# Reading a nanobody interface with a Collinsella regulator

The surface this nanobody covers is formed by two helical stretches and their adjoining loops on a transcriptional regulator from Collinsella. It mixes small and greasy side chains with acids and lysines.

Target sequence: MAFTETLKAVMDAKNLRSVDITSDEITAPYLSRLLKGKVKEPTWQKALVIINSLDMTVDEFCDLEAKLNAKHDSTTQDKEE

Starting nanobody (VHH): QVQLVESGGGLVQAGGSLRLSCAVSGRTSIVKILGWFRQAPGKEREFVAGIEVVLGTTYVADSAKGRFTISRDNAKNSVYLQMDSLKPEDTALYYCAAMARLLGVDPYSPRDYDYWGQGTQVTVSS

In silico complex, binder last:
Amino acid sequence: MAFTETLKAVMDAKNLRSVDITSDEITAPYLSRLLKGKVKEPTWQKALVIINSLDMTVDEFCDLEAKLNAKHDSTTQDKEE
Amino acid sequence: QVQLVESGGGLVQAGGSLRLSCAVSGRTSIVKILGWFRQAPGKEREFVAGIEVVLGTTYVADSAKGRFTISRDNAKNSVYLQMDSLKPEDTALYYCAAMARLLGVDPYSPRDYDYWGQGTQVTVSS
């Protein structure tokens, strides 16, 4: 899932935890299901709230998503360690 | 909002190695690109190396290619510059810098970096 994969990459790179993202609109149970891949895609409003909690613009998040998809079309060996 | 503290500078003989560290603190989630710059007396500040926080894409100046390696430890919010095969020409004050934007920026340009450390001195004797 492109959104969830990008979300995980940003959380890992910025050392963010689930508690840093949860809010009244993004509940802990919802975020858990999203990160486990049990939610196909968030609604537009939930996506905007999540992206804002990452200190990113929508354009920046989408750019990262596109670049991650391009990297996954090739060997990804060097991303580990 | 973002504080950068460099360390690891010092005096080293030509051909030697040093590893510089930059600890990033404060509102670190806004940081999109981290870079190393250097400035020798009487010269303009010059780009050395940079790294994108999320994707890990690196940029290295021609003068440093093959000798310097930039890396980042996300868990420690730290960025490193491994400097090998040091030359007297590498003598400079080395700065860590952070950019809060990802799009419409030039990683090689000091003007696009929003936050700067105070620098750590590297002196390479012949």
């Amino acid at each position: 899932m492109a959104f969830t994969e990008t979300l995980k990459a940003v959380m890992d790179a910025k050392n963010l935890r689930s508690v840093d993202i949860t809010s009244d609109e993004i509940t802990a149970p919802y975020l858990s299901r999203l990160l486990k891949g049990k939610v196909k895609e968030p609604t537009w409003q939930k996506a905007l709230v999540i992206i804002n909690s990452l200190d990113m613009t929508v354009d920046e998040f989408c750019d990262l998503e596109a670049k991650l998809n391009a990297k996954h079309d090739s060997t990804t060996q060097d991303k580990e360690e | 909002q973002v504080q950068l503290v460099e360390s690891g500078g010092g005096l080293v003989q030509a051909g030697g190695s040093l590893r510089l560290s930059c600890a990033v603190s404060g509102r670190t989630s806004i940081v999109k690109i981290l870079g190393w710059f250097r400035q020798a007396p009487g010269k303009e500040r010059e780009f050395v190396a940079g790294i994108e926080v999320v994707l890990g894409t690196t940029y290295v100046a021609d003068s440093a290619k093959g000798r310097f390696t930039i890396s980042r430890d996300n868990a420690k919010n730290s960025v490193y510059l491994q400097m090998d095969s040091l030359k007297p020409e590498d003598t400079a004050l080395y700065y860590c810098a952070a950019m809060a934007r990802l799009l419409g920026v030039d990683p090689y340009s000091p003007r696009d970096y929003d936050y700067w450390g105070q620098g750590t001195q590297v002196t390479v004797s012949s």

Residues are numbered sequentially along each chain, not by an antibody scheme. All structures and binding effects described here are computed, and none is measured. Every mutation is in the binder, and each mutant is built from and compared with the reference, the best design so far.

## A100R

What happens when a small CDR3 alanine becomes arginine? A100R ranks far lower. A100 only grazes target E60, so a longer, positive side chain might seem a good partner, yet the mutant has no reliable binding pose. Perhaps the loop lacks room for arginine.

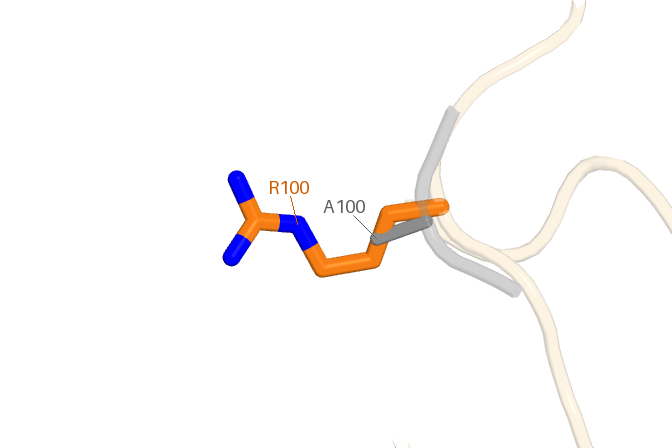
A100R is shown with the old side chain gray and the new one orange; target residues, blue in these close-ups, are too distant to appear here. Dashes in these pictures mark polar contacts in a single prediction; the text goes by what most predictions agree on, which may be fewer bonds.

## L102F

Can phenylalanine stand in for leucine in CDR3? L102F is predicted to be strongly deleterious. L102 rests against target E60 and L64, and its backbone hydrogen-bonds to E60. The mutant cannot be placed with confidence, which suggests that shape matters here as well as hydrophobicity.

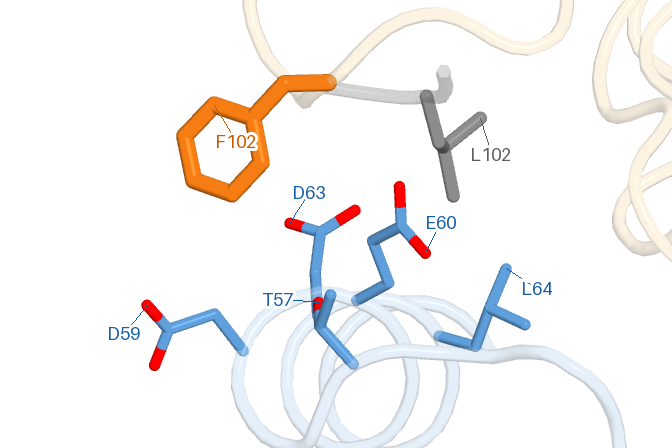
L102F is laid onto the reference pose near target E60, D63 and L64.

## L55Y

How does tyrosine fare in place of a CDR2 leucine? L55Y ranks far below the reference. Binder L55 lies against target L64, K67 and L68, with a backbone hydrogen bond to K71. No dependable pose emerges with tyrosine, whose rigid ring may fit this helical face poorly.

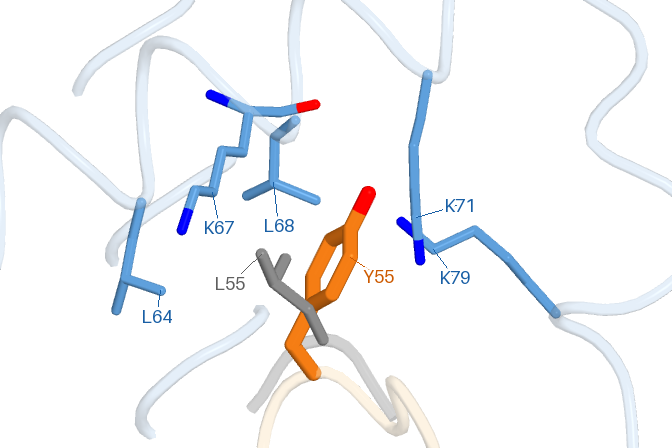
L55Y is overlaid on the reference pose beside target L64, K67, L68 and K71.

## I30L and V31T

What comes of pairing I30L with V31T in CDR1? The mutant ranks higher and becomes the reference. L30 leans on target D55 as isoleucine did, and T31, like valine, only brushes target K14. Nearby, binder S29 gains packing against target L16. The loop may settle more snugly, but neither mutation can be credited alone.

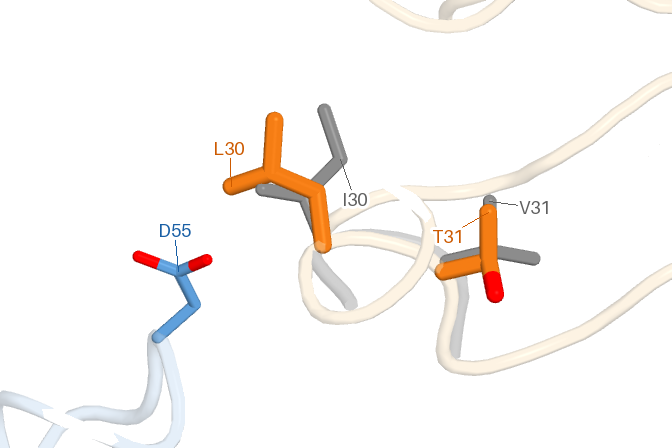
I30L and V31T are shown with target D55.

## L55I

Does it matter where the side chain branches at binder position 55? L55I is predicted to be neutral, so leucine stays. Isoleucine keeps the packing on target L64, K67 and L68 and the backbone bond to K71. Contacts appear elsewhere, including a salt bridge from binder E52 to target K67, without lifting the ranking. The two aliphatic isomers seem to fill the site similarly.

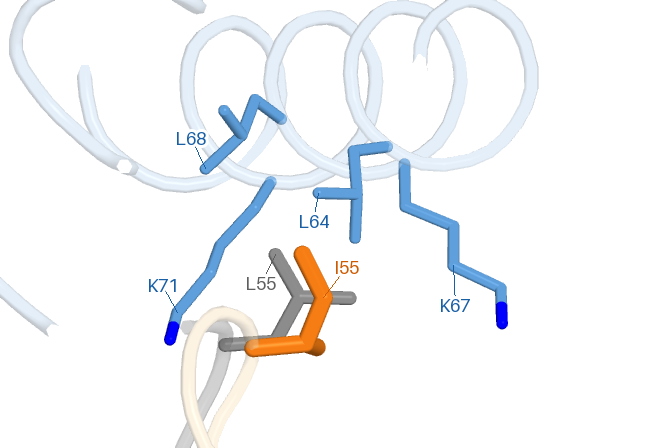
L55I is shown against target L64, K67, L68 and K71.

## L55G

And if that position has no side chain? L55G is predicted to be very harmful, and the pose becomes uncertain. Glycine could still offer a backbone bond to target K71, but has nothing to lay against L64, K67 and L68. Lost packing, perhaps with a floppier loop, is the likely cause.

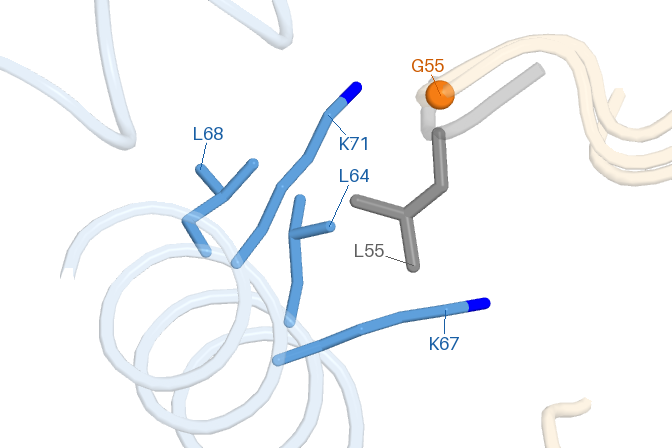
L55G is shown with target L64, K67, L68 and K71.

## L102F and L103Y

How do two aromatics, L102F and L103Y, fare together in CDR3? The pair ranks much lower. F102 loses the backbone bond and hardly reaches target E60, while Y103 keeps only E60 from leucine's contacts with target D59, E60 and D63. The rings appear to seat poorly on the helix. Since L102F was deleterious alone, the share due to L103Y is unknown.

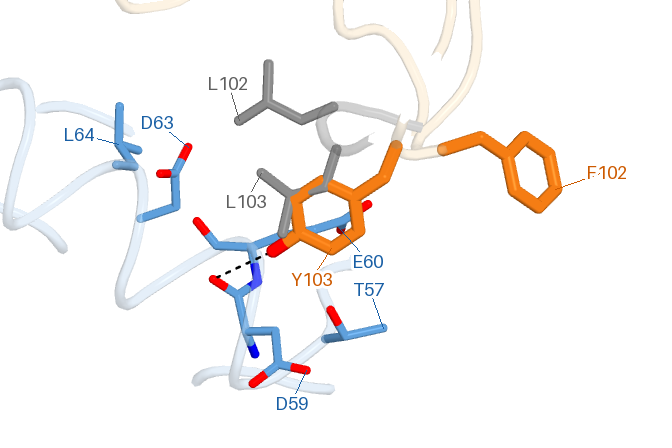
L102F and L103Y are shown near target D59, E60, D63 and L64.

## V53I

What does one extra carbon do at position 53 of CDR2? V53I is predicted to be beneficial and is carried forward. Valine packs against target A13, whereas isoleucine reaches target K14. Lysine has a hydrocarbon stalk beneath its charge, and the longer side chain plausibly takes advantage of it.

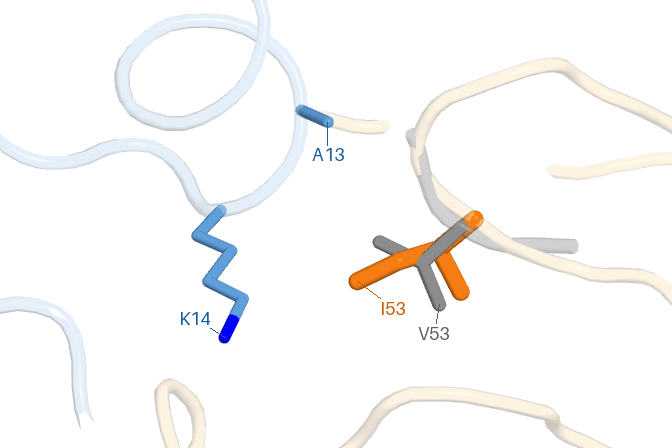
V53I is shown beside target A13 and K14.

## L55Y with I53 in place

Does tyrosine behave differently now that CDR1 and CDR2 have changed? L55Y again ranks far lower. Leucine's fit against target L64, K67 and L68 gives way to a complex with no trustworthy pose. The same result in two backgrounds points to a local mismatch.

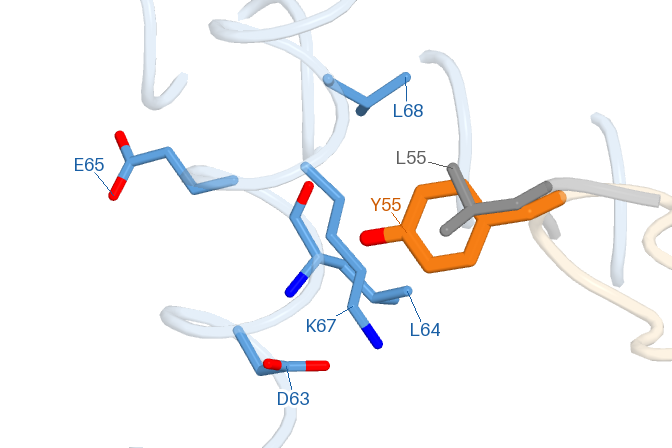
L55Y is superimposed on the reference pose near target L64, K67 and L68.

## S29L and L102A

What follows when S29L enlarges a CDR1 residue and L102A shrinks one in CDR3? The combination is predicted to be highly deleterious, with no reliable pose. Binder S29 hydrogen-bonds to target D55 and, through its backbone, to K14, while nestling against L16. Leucine has no hydroxyl to offer, and alanine at 102 gives up most of the side chain that covers target E60 and L64. Either loss could be responsible.

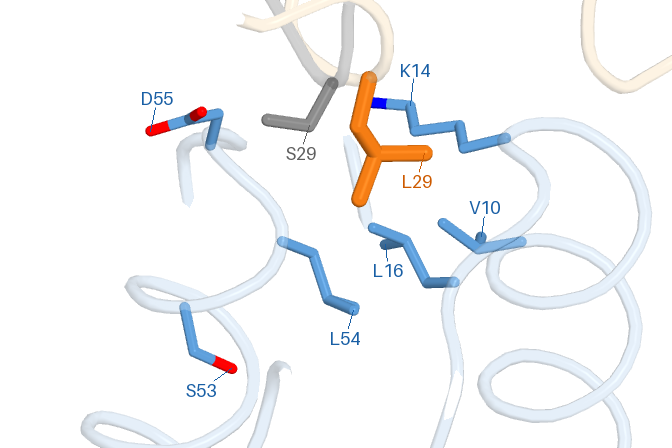
S29L is laid onto the reference pose among target K14, L16, L54 and D55.

## E52I

Can a CDR2 glutamate be exchanged for a hydrophobic residue? E52I ranks far lower. Binder E52 makes only glancing contact with target L64, seemingly a natural partner for isoleucine, yet the mutant cannot be confidently positioned. The contacts do not explain this, though glutamate may support the loop's shape or complement target K67.

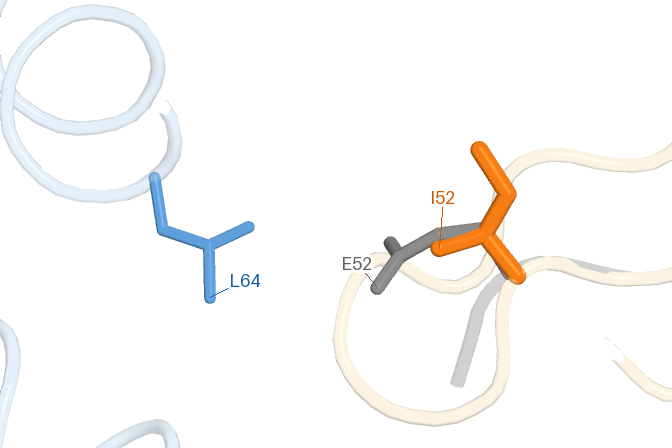
E52I is overlaid on the reference pose next to target L64.

## S29V

Will valine, which is smaller than leucine, serve at position 29 of CDR1? S29V is predicted to be severely harmful, leaving no convincing pose. Valine cannot reproduce serine's side-chain hydrogen bonding with target D55, and it adds a branch near K14 and L16. This single mutation suggests that the site needs something both small and polar.

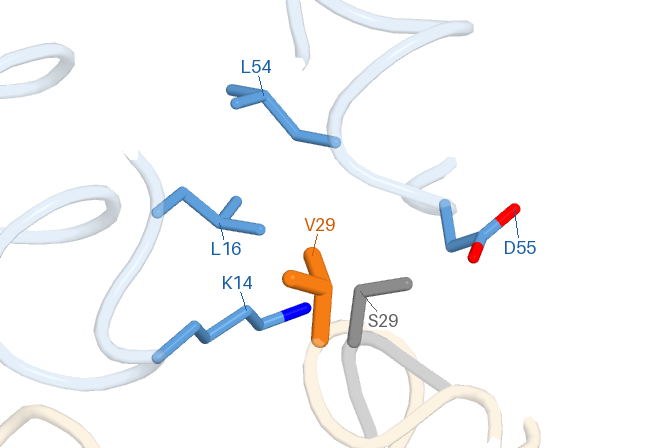
S29V is superimposed on the reference pose with target K14, L16, L54 and D55.

## L55D and L103A

What is the effect of L55D in CDR2 together with L103A in CDR3? The mutant ranks far beneath the reference and has no dependable pose. Aspartate brings a charge toward target L64 and L68, which the nearby lysines may not offset. Alanine withdraws most of the side chain lying across target D59, E60 and D63. The two effects cannot be separated.

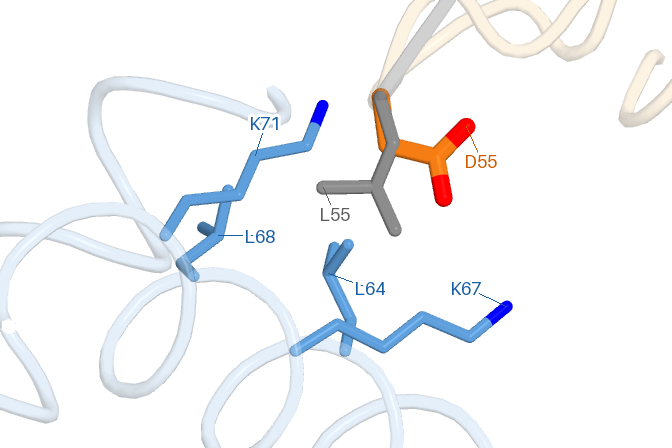
L55D is shown with target L64, K67, L68 and K71.

## K32F

What if a CDR1 lysine becomes phenylalanine? K32F is predicted to be helpful, and this mutant is the new reference. Binder K32 forms a salt bridge with target E60, hydrogen-bonds to the backbone of D55 and touches M56, but also sits near the like charge of target K14. F32 gives up the polar bonds and packs against K14, M56 and E60. Elsewhere, binder T28 gains a hydrogen bond to the target K14 backbone, while binder N74 loses its packing on A13. Relief of repulsion and broader packing probably outweigh the lost salt bridge.

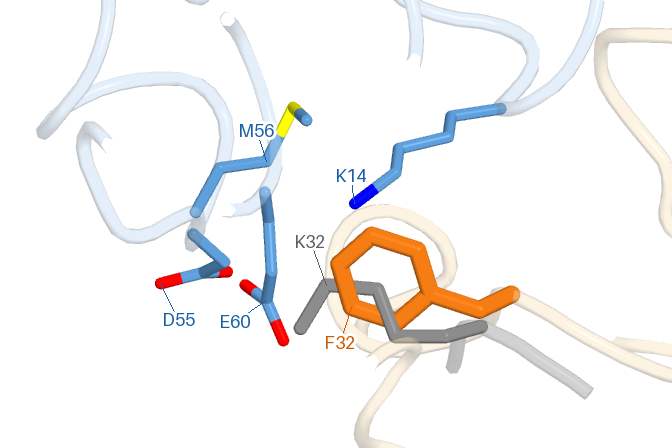
K32F is shown among target K14, D55, M56 and E60.

## L55F

How does a ring without tyrosine's hydroxyl fare at binder position 55? L55F ranks much lower. Phenylalanine still meets target L64, K67 and L68, but the backbone bond to K71 disappears, and neighbouring binder V54 loses its hold on target A9, V10 and L64. The ring seems to lever CDR2 out of place, so bulk may also explain the tyrosine results.

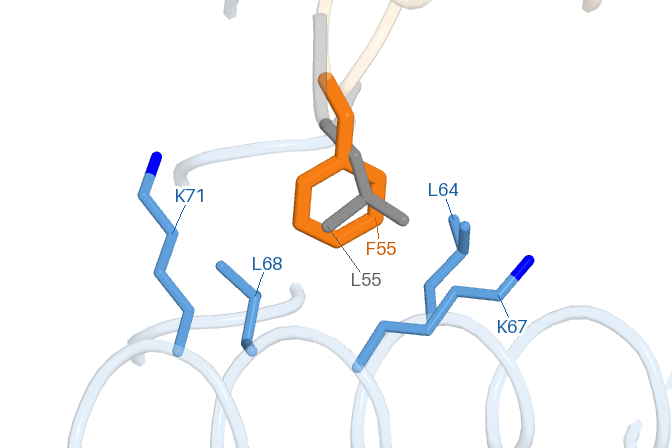
L55F is shown against target L64, K67, L68 and K71.

## L102T

Does a smaller, polar residue suit position 102 of CDR3? L102T is predicted to be strongly deleterious. Threonine scarcely touches target E60, losing leucine's backbone bond and its packing on target L64. Binder F32 also parts from E60. Taken with L102F, this suggests that leucine's size and shape hold the loop against the helix.

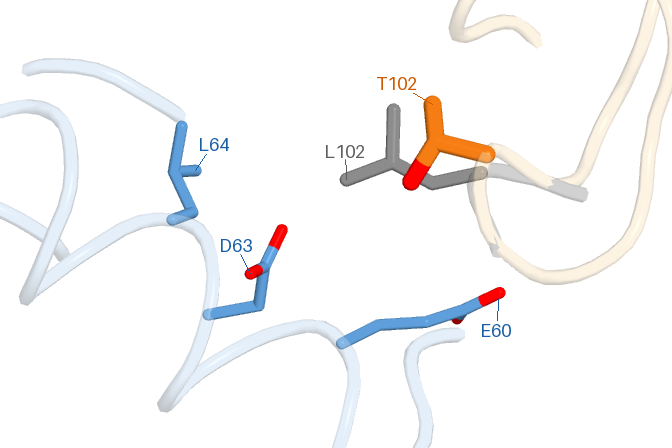
L102T is shown near target E60, D63 and L64.

## T28E and S29E

What do two glutamates, T28E and S29E, do in CDR1? The mutant ranks far lower. E28 makes no lasting contact, forfeiting threonine's bond to the target K14 backbone. E29 keeps its own backbone bond to K14, but trades serine's hydrogen bond with target D55 for a like charge close by. Binder I53 also loses its packing on K14. Repulsion plausibly contributes, although neither mutation is tested alone.

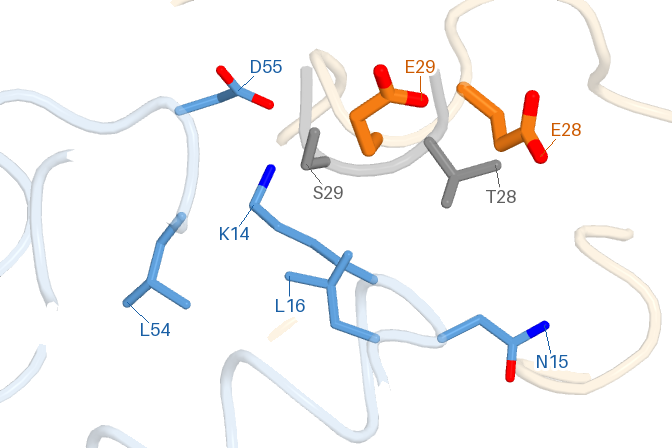
T28E and S29E are shown with target K14, N15, L16 and D55.

## E52I and I53L

How does E52I fare alongside I53L in CDR2? Together they are predicted to be very harmful, and no reliable pose is found. In the reference, E52 skims target L64 and I53 packs against target A13 and K14. E52I alone already ranked far lower, so this says little about leucine at 53, except that it provides no rescue.

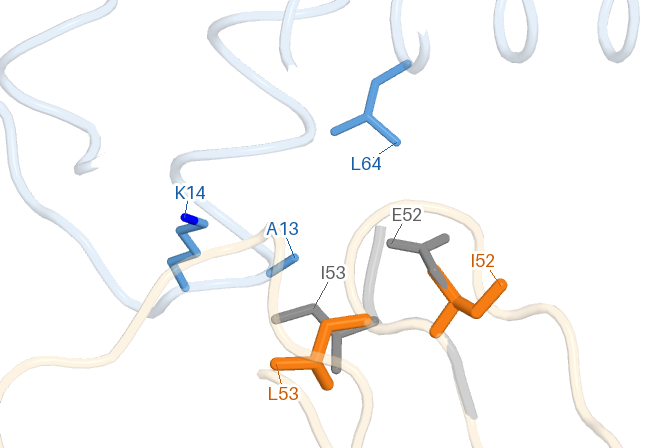
E52I and I53L are laid onto the reference pose near target A13, K14 and L64.

## The resulting design

The best design carries I30L, V31T, K32F and V53I. It ranks far higher than the start, and its interface is predicted with confidence.

Its sequence: QVQLVESGGGLVQAGGSLRLSCAVSGRTSLTFILGWFRQAPGKEREFVAGIEIVLGTTYVADSAKGRFTISRDNAKNSVYLQMDSLKPEDTALYYCAAMARLLGVDPYSPRDYDYWGQGTQVTVSS

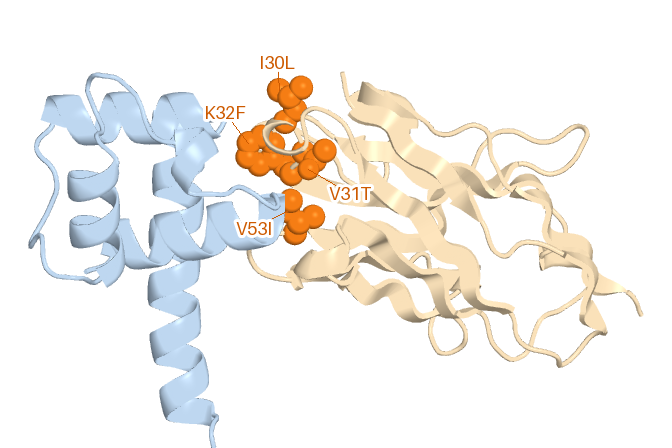
The whole complex is shown with the target pale blue, the binder pale orange and the side chains that differ from the start as orange spheres.

## What this target wants

In CDR1, the predictions favor a small hydrogen-bonding serine at 29, facing target D55, and phenylalanine over lysine at 32, between target K14, M56 and E60. L30 and T31 are favored as a pair. The modelled interface also uses a salt bridge from binder R27 to target D55, T28 against the target K14 backbone, and framework R72, N74 and N77 along target D12 to N15.

In CDR2 and CDR3, the predictions favor aliphatic side chains of well-matched size: isoleucine at 53 against target A13 and K14, leucine or isoleucine at 55 against target L64, K67 and L68, and leucine at 102 against target E60 and L64. Binder V54 and L103 extend this packing, though neither is varied alone. E52 and A100 appear worth keeping despite their slight contacts.

The predictions argue against rings at binder positions 55 and 102, glycine at 55, threonine at 102, hydrophobic residues at 29, and added acids in CDR1 near target D55.